# Fitting a minibinder to a lytic murein transglycosylase

The starting design is a helical minibinder of 64 residues that lays its first helix across strands and neighbouring loops of a lytic murein transglycosylase from Gammaproteobacteria.

Target sequence: MADGNSRVFDIHLGTTTFKQAQQAFNIYAKTAIFSQENQAASVEAYFDSINLGGLSAKVVLNLSVADDAIPAMQDHATEAKLQPSGARRYMLHSDDQAQLLDAPINTITYIPSVKLNEDMLINRFGVAEKVEQATNQPNTIIWHYPKIGLSIRLSPEDKTVLEYSTIN

Starting design: MGEYDLKMLLLKFFAEDYFRAMRNGSREERREAAKSFFSFFDRMVKRFPYFKDSEKYREYKKYI

Predicted complex (target, then binder):
């Protein structure tokens, strides 16, 4: 289990629902479906600003939705807007938005408002089990903590990004 | 979320820092925020050619 993430707001990846996350954060989030050719669609909820343990952050949740339910939601969507990247963003019918409230969360992406340095991260999470360079980003390093499902992207020129995912 | 979408969120953060520094920052804080924002914007242009077609490009280009 991802103890660091789930202990802050009682979020247990794979179990805690989107509705429960909104209650825990005391904020409503925007939801959408994103699809691109040759890729699985993703269902995402975006929190523009929340307070996590005294730090402001932007948060994205990936929601677990059955693969066979997504095409129906896309068909019912009130709008499907082509993004410059080639992805389509679907504005969902209100009934489908309500259905998403029961969806479990499988991934949390945290982007803290403050700059986190390596010493702060080591004090909080310990030394990373594995370190690699990001593909096509020579100044970006990824610290992996597989036992808690955490990956941290570090760059001198970018914001710090923490991603928690389910552990198999 | 894909790499481009993540970078767009980061760009928004840098822009927010820039606007906050312009309102309330010291001379040094404004210089550092502008440097970070402009540098990240330029990297977006170089990394993602289609970024130029985005609303964020049009909005932020005015400050750069």
């Amino acid at each position: 289990m991802a103890d660091g993430n789930s202990r802050v707001f009682d979020i247990h990846l794979g179990t805690t629902t989107f509705k429960q996350a909104q209650q825990a954060f005391n904020i409503y989030a925007k939801t959408a479906i994103f699809s691109q050719e040759n890729q699985a669609a993703s269902v995402e909820a975006y929190f523009d600003s929340i307070n996590l343990g005294g730090l402001s952050a932007k948060v994205v949740l990936n929601l677990s939705v059955a693969d066979d339910a997504i095409p129906a939601m896309q068909d019912h969507a009130t709008e499907a807007k082509l993004q410059p990247s080639g992805a389509r963003r679907y504005m969902l019918h209100s009934d489908d938005q309500a259905q998403l409230l029961d969806a479990p969360i499988n991934t949390i992406t945290y982007i803290p408002s403050v700059k986190l340095n390596e010493d702060m991260l080591i004090n909080r999470f310990g030394v990373a089990e594995k370190v690699e360079q990001a593909t096509n980003q020579p100044n970006t390093i990824i610290w992996h903590y597989p036992k808690i499902g955490l990956s941290i992207r570090l760059s001198p020129e970018d914001k710090t990004v923490l991603e928690y995912s389910t552990i198999n | 979320m894909g790499e481009y979408d993540l970078k767009m969120l980061l760009l928004k953060f840098f822009a927010e820092d820039y606007f906050r520094a312009m309102r309330n920052g010291s001379r040094e804080e404004r210089r550092e925020a502008a440097k970070s924002f402009f540098s990240f914007f330029d990297r977006m242009v170089k990394r993602f050619p289609y970024f130029k077609d985005s609303e964020k490009y049009r909005e932020y280009k005015k400050y750069i």

Along that helix, the binder's Leu6, Leu9 and Phe13 cover a patch that includes the target's Tyr46, Ile111 and Val161. Side chains from the first and second helices meet a charged target loop, Glu157 to Lys159, while two binder tyrosines rest on another loop at Pro84 and Ser85.

Every structure and outcome here is a computational prediction, with nothing measured in a lab. Each candidate is built on the current lead, the best design so far, and compared with it.

## 1. R43K

R43K is predicted to bind worse. On the binder's second helix, Arg43 forms salt bridges with the target's Glu157 and Asp158 and hydrogen bonds to the Glu157 backbone. Lysine keeps the charge but yields no reliable pose, perhaps because it lacks arginine's broad, forked tip.

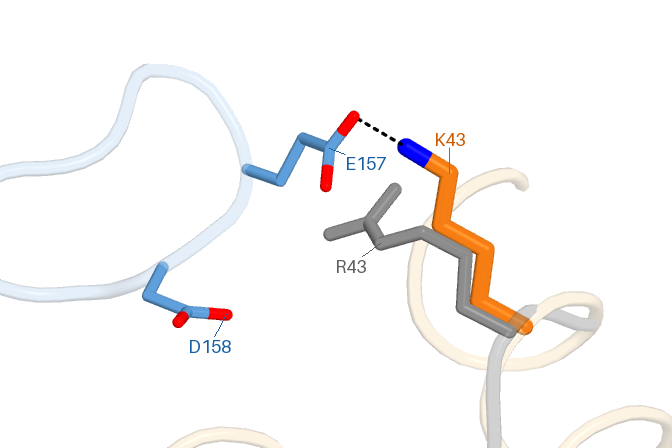
R43K beside the target's Glu157 and Asp158, with the old side chain gray, the new one orange and target residues blue. Each close-up shows one of several predicted models, with close polar atoms joined by dashes; the text goes by what most predictions agree on, which may be fewer bonds.

## 2. L6R

With L6R, the modelled interaction gets much weaker. The binder's Leu6 rests against Val161 on a target strand, and the arginine candidate cannot be placed with confidence. A long, charged side chain probably suits this greasy spot poorly.

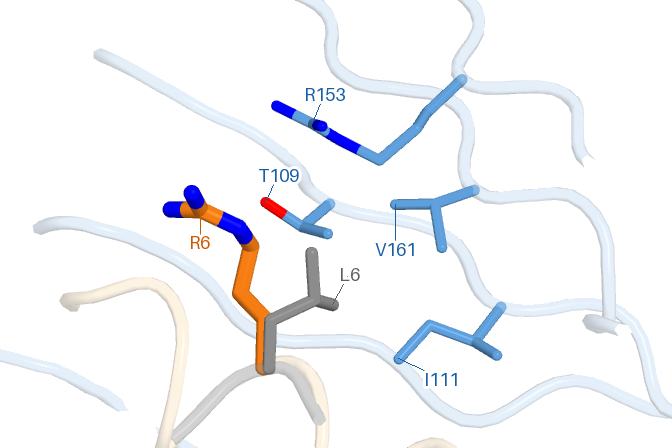
L6R with the target's Thr109, Ile111, Arg153 and Val161.

## 3. D17K

The charge reversal D17K is far inferior by the score. The binder's Asp17, on the first helix, pairs with the target's Lys159. No trustworthy pose emerges for the candidate, but the mutation would plausibly turn that attraction into repulsion.

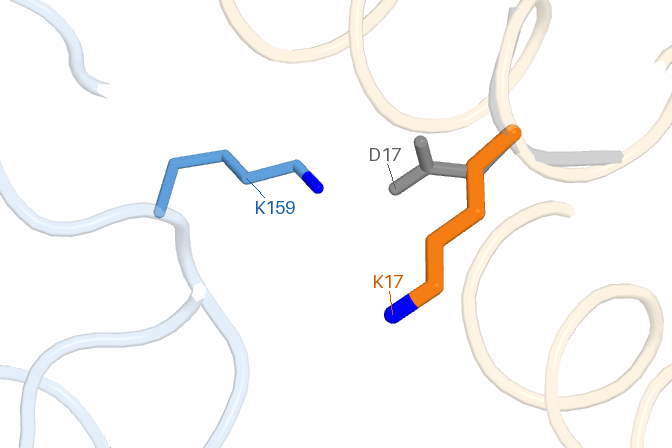
D17K, overlaid on the earlier pose, near the target's Lys159.

## 4. K7Y

K7Y is predicted to be very harmful. The binder's Lys7 reaches from the first helix to make a hydrogen bond with the target's Gln137 and a salt bridge with Asp158. Bulky, neutral tyrosine cannot supply that bridge, which may be why the candidate's placement is uncertain.

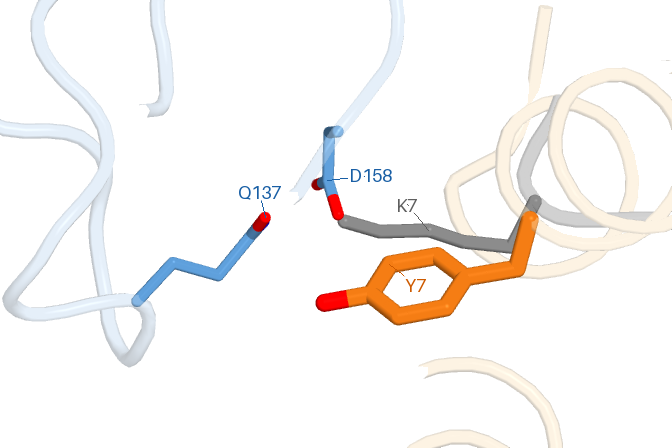
K7Y, overlaid on the earlier pose, with the target's Gln137 and Asp158.

## 5. L10E

L10E is predicted to bind far better and becomes the current lead. The binder's Leu10 touches the target's Ile111, Asp158 and Lys159. Glutamate lies against Lys159 and hydrogen bonds to its backbone, despite the like charge of Asp158 nearby. The binder's Leu6 also gains contact with the target's Ile111, and Phe13 with Ala57. A longer, more flexible side chain may let the helix settle more comfortably.

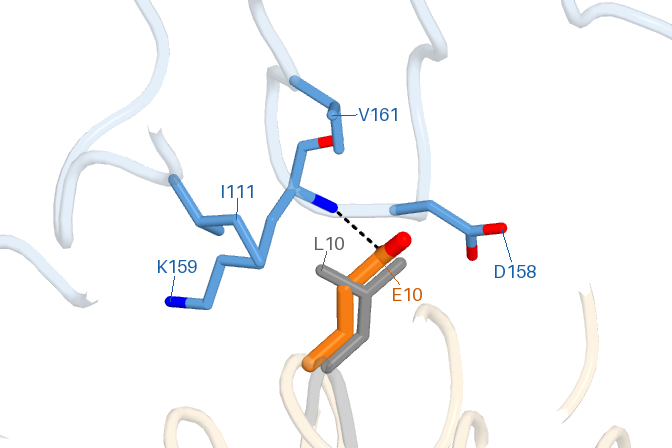
L10E among the target's Ile111, Asp158, Lys159 and Val161.

## 6. Y50G

The modelled interaction weakens with Y50G. Tyr50, on the binder's third helix, covers the target's Pro84 and Ser85, whereas glycine only grazes Pro84. The binder's Tyr4 picks up contact with that proline, apparently too little to replace the missing ring.

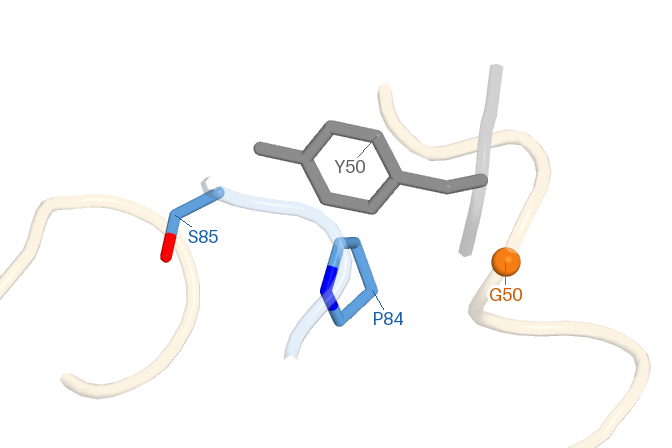
Y50G beside the target's Pro84 and Ser85.

## 7. D17Y

D17Y is predicted to bind much worse. Tyrosine removes the charge that pairs the binder's Asp17 with the target's Lys159, and no dependable pose results. Since both neutral and positive replacements fare badly, the acid itself seems important.

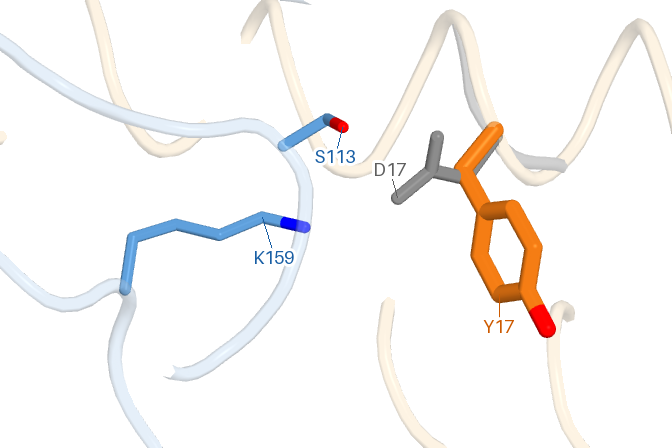
D17Y, overlaid on the earlier pose, near the target's Ser113 and Lys159.

## 8. E10F

By the score, E10F is far inferior to the current lead. Phenylalanine cannot reproduce the hydrogen bond from the binder's Glu10 to the target's Lys159 backbone. The candidate's pose is uncertain, but a rigid ring may also be too bulky beside this loop.

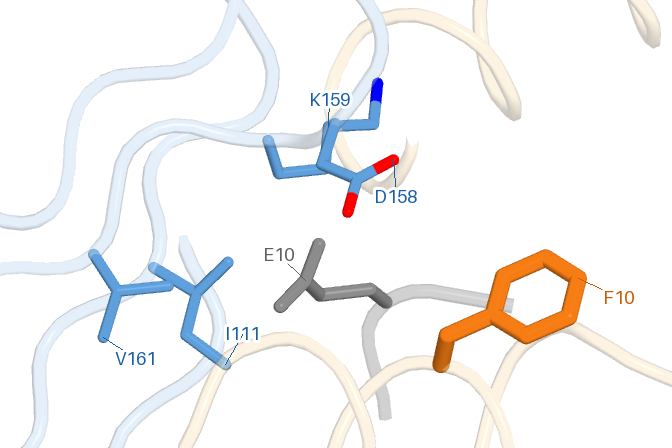
E10F, overlaid on the earlier pose, among the target's Ile111, Asp158, Lys159 and Val161.

## 9. Y4L

Y4L is predicted to be harmful. Early in the binder's first helix, Tyr4 touches the target's Ser85. Leucine reaches both Pro84 and Ser85, but the binder's Tyr50 loses its own contact with Ser85. This exchange does not clearly explain the result.

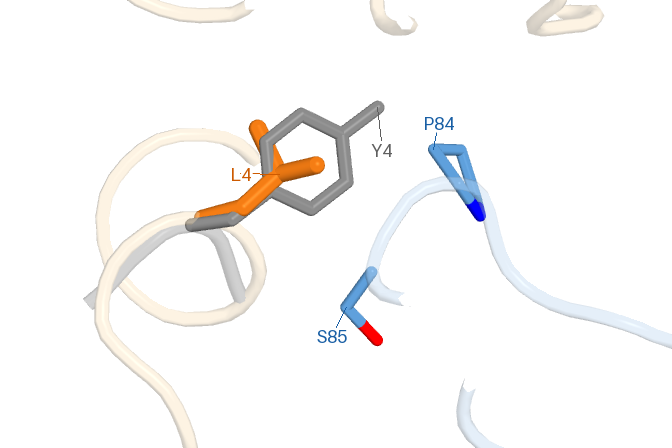
Y4L next to the target's Pro84 and Ser85.

## 10. D5E

D5E strengthens the modelled interaction and joins L10E in the current lead. The binder's Asp5 has no consistent partner on the target, while glutamate hydrogen bonds to the target's Ser85. Next door, the binder's Tyr4 gains contact with Pro84. One extra methylene probably gives the same acidic group enough reach to meet the loop.

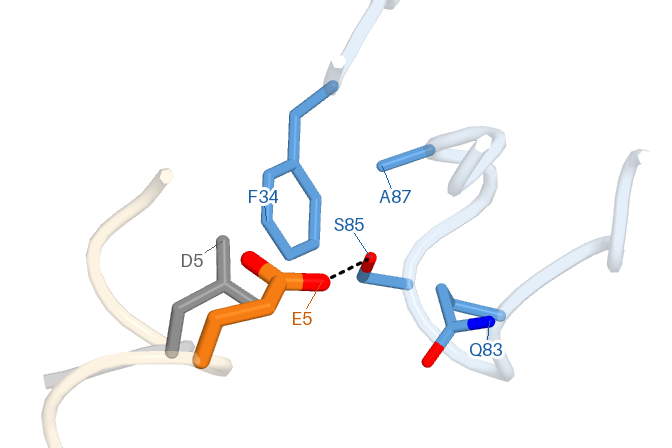
D5E with the target's Phe34, Gln83, Ser85 and Ala87.

## 11. F14P

F14P is predicted to bind far worse. The binder's Phe14 leans on the target's Asp158 and Lys159, and the proline candidate has no reliable placement. Besides removing the aromatic surface, proline lacks a backbone amide hydrogen and probably distorts the first helix.

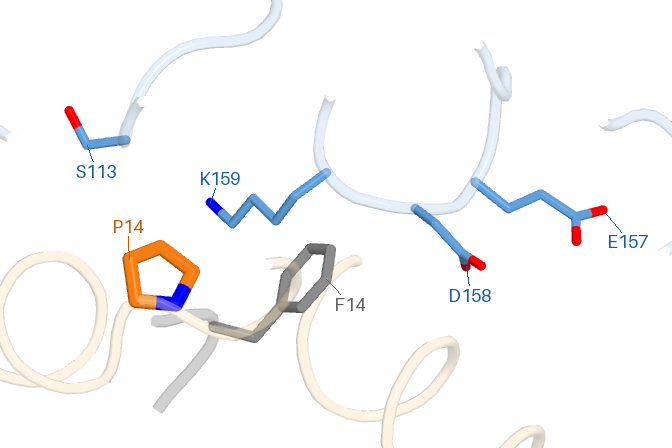
F14P, overlaid on the earlier pose, near the target's Ser113, Glu157, Asp158 and Lys159.

## 12. E16P

E16P makes the modelled interaction much weaker. The binder's Glu16 forms a salt bridge with the target's Lys58, although it also sits near the negative Asp48. Proline leaves the pose unresolved, and the cost could come from the lost bridge, a disrupted helix or both.

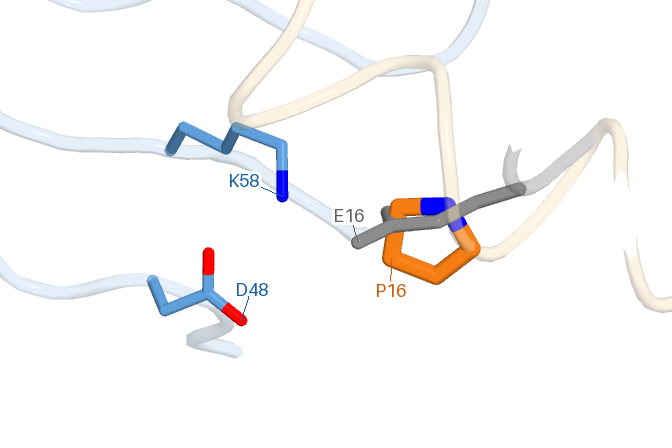
E16P, overlaid on the earlier pose, with the target's Asp48 and Lys58.

## 13. L9M

L9M is far inferior by the score. The binder's Leu9 sits on the target's Tyr46 and Ile111. Methionine keeps both and extends to Lys58 and Val60, while the binder's Glu5 gains contact with the target's Phe34.

However, the binder's Lys12 loses its salt bridge to the target's Asp48 and no longer lies against Lys58. Leucine's compact shape may fit these strands without disturbing its neighbours, so touching more of the target need not help.

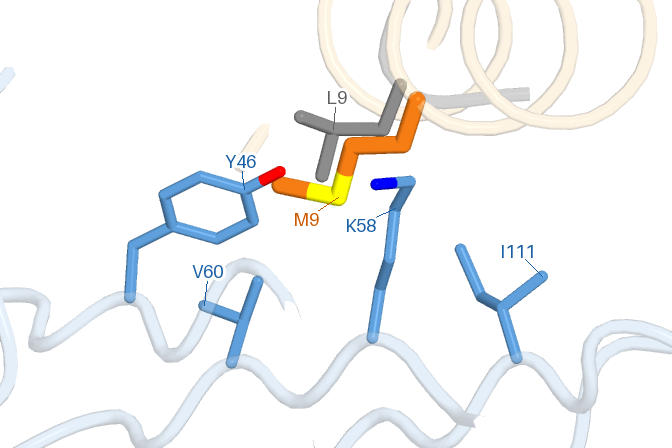
L9M against the target's Tyr46, Lys58, Val60 and Ile111.

## 14. F13L

F13L is predicted to be helpful and is carried forward with L10E and D5E. The binder's Phe13 touches the target's Ala57, Lys58, Ile111, Pro112, Ser113 and Lys159. Leucine gives up Ala57 and Pro112 but keeps the rest. The contacts alone do not explain the gain, though a smaller hydrophobic side chain may sit more easily here.

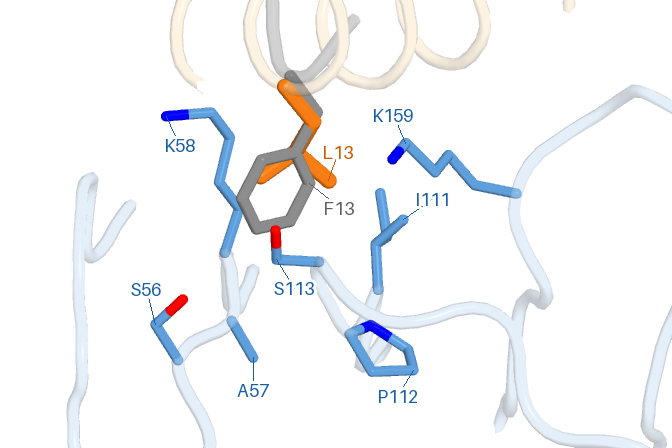
F13L among target residues including Ala57, Lys58, Ile111, Pro112, Ser113 and Lys159.

## 15. F14I

The F14I candidate is predicted to bind worse. Where the binder's Phe14 spans the target's Asp158 and Lys159, isoleucine reaches only Lys159. A salt bridge between the binder's Glu3 and the target's Arg153 also disappears. Together with the proline result, this suggests that the broad ring is useful.

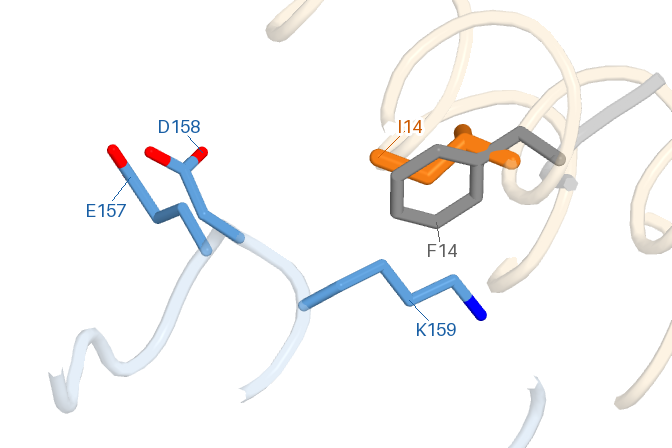
F14I beside the target's Glu157, Asp158 and Lys159.

## 16. E10M

E10M is predicted to be harmless, scoring about the same, and the current lead keeps Glu10. Methionine lies against the target's Asp158 and Lys159, shedding both the backbone hydrogen bond and the close like charge. Elsewhere, the binder's Met1 trades packing against the target's Glu44 for Thr109, and its Leu9 gains Lys58. The binder's Glu3 loses the bridge to Arg153, and its Phe40 leaves Asp158.

The hydrogen bond therefore looks dispensable. Glutamate and methionine share a slender, flexible stem that leucine and phenylalanine lack, which may matter more than charge.

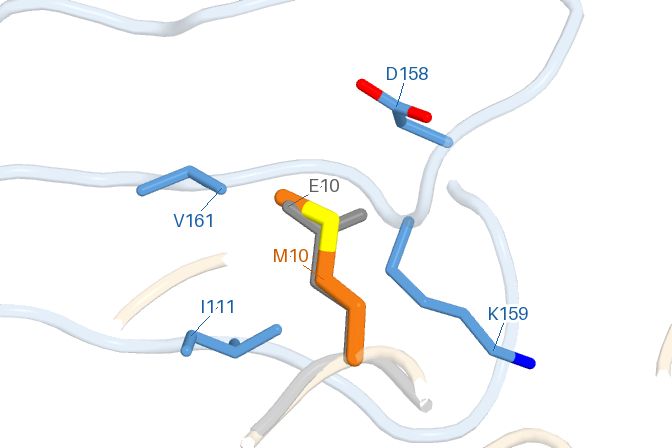
E10M among the target's Ile111, Asp158, Lys159 and Val161.

## 17. M1E

With M1E, the modelled interaction gets weaker. At the binder's N-terminus, Met1 nestles against the target's Glu44 and Val60. Glutamate preserves a backbone hydrogen bond to Glu44 but loses the packing and brings two acids together, both likely costs. The binder's Glu3 also loses its bridge to the target's Arg153.

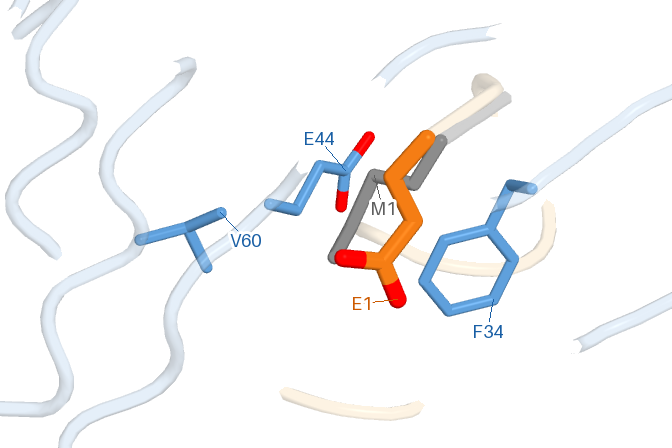
M1E near the target's Phe34, Glu44 and Val60.

## 18. L9K

L9K is predicted to be very harmful. Unlike the binder's Leu9, which covers the target's Tyr46 and Ile111, lysine finds no lasting contact. The binder's Tyr50 also slips off the target's Ser85. This hydrophobic patch probably offers a charged side chain little in return for giving up water.

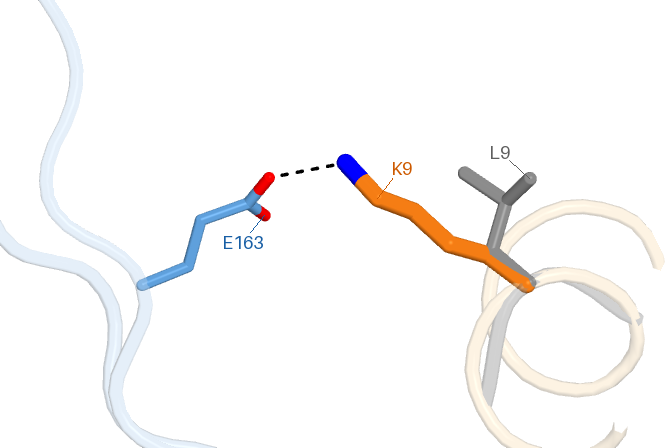
L9K, with the old binder overlaid on the new pose, near the target's Glu163.

## What this target wants

The best design in this ranked series carries D5E, L10E and F13L. It is far superior to the start by the score, and its interface is predicted with confidence.

Final design: MGEYELKMLELKLFAEDYFRAMRNGSREERREAAKSFFSFFDRMVKRFPYFKDSEKYREYKKYI

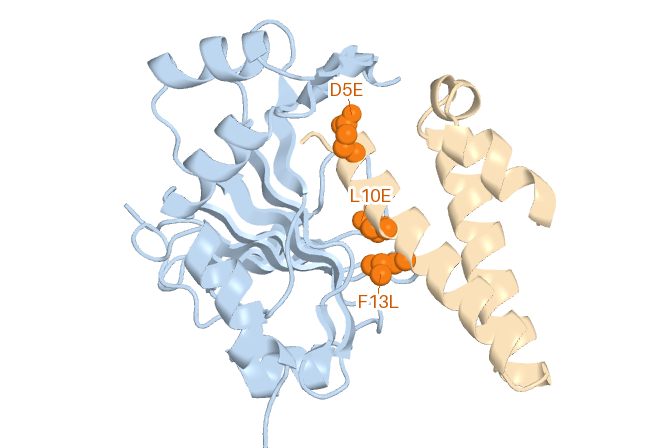
The final complex, with the target pale blue, the binder pale orange and the side chains that differ from the start as orange spheres.

The predictions favor an unbroken first helix that presents compact hydrophobic side chains to the target's strands, with leucines at binder positions 6, 9 and 13 gathered around the target's Ile111.

At the target's Glu157 to Lys159 loop, they favor complementary charges from the binder's Lys7, Asp17 and Arg43, an aromatic ring at position 14, and flexible glutamate or methionine at position 10. At the target's Pro84 and Ser85, they favor binder tyrosines at positions 4 and 50, plus glutamate's reach at position 5. Methionine at position 1 is preferred to an acid beside the target's Glu44.

The changes to avoid, by these predictions, are positive charges at binder positions 6, 9 and 17, prolines within the first helix, and aromatic rings at positions 7, 10 and 17. Even conservative swaps such as L9M and R43K carry a predicted cost, so a side chain's shape deserves as much attention as its chemical class.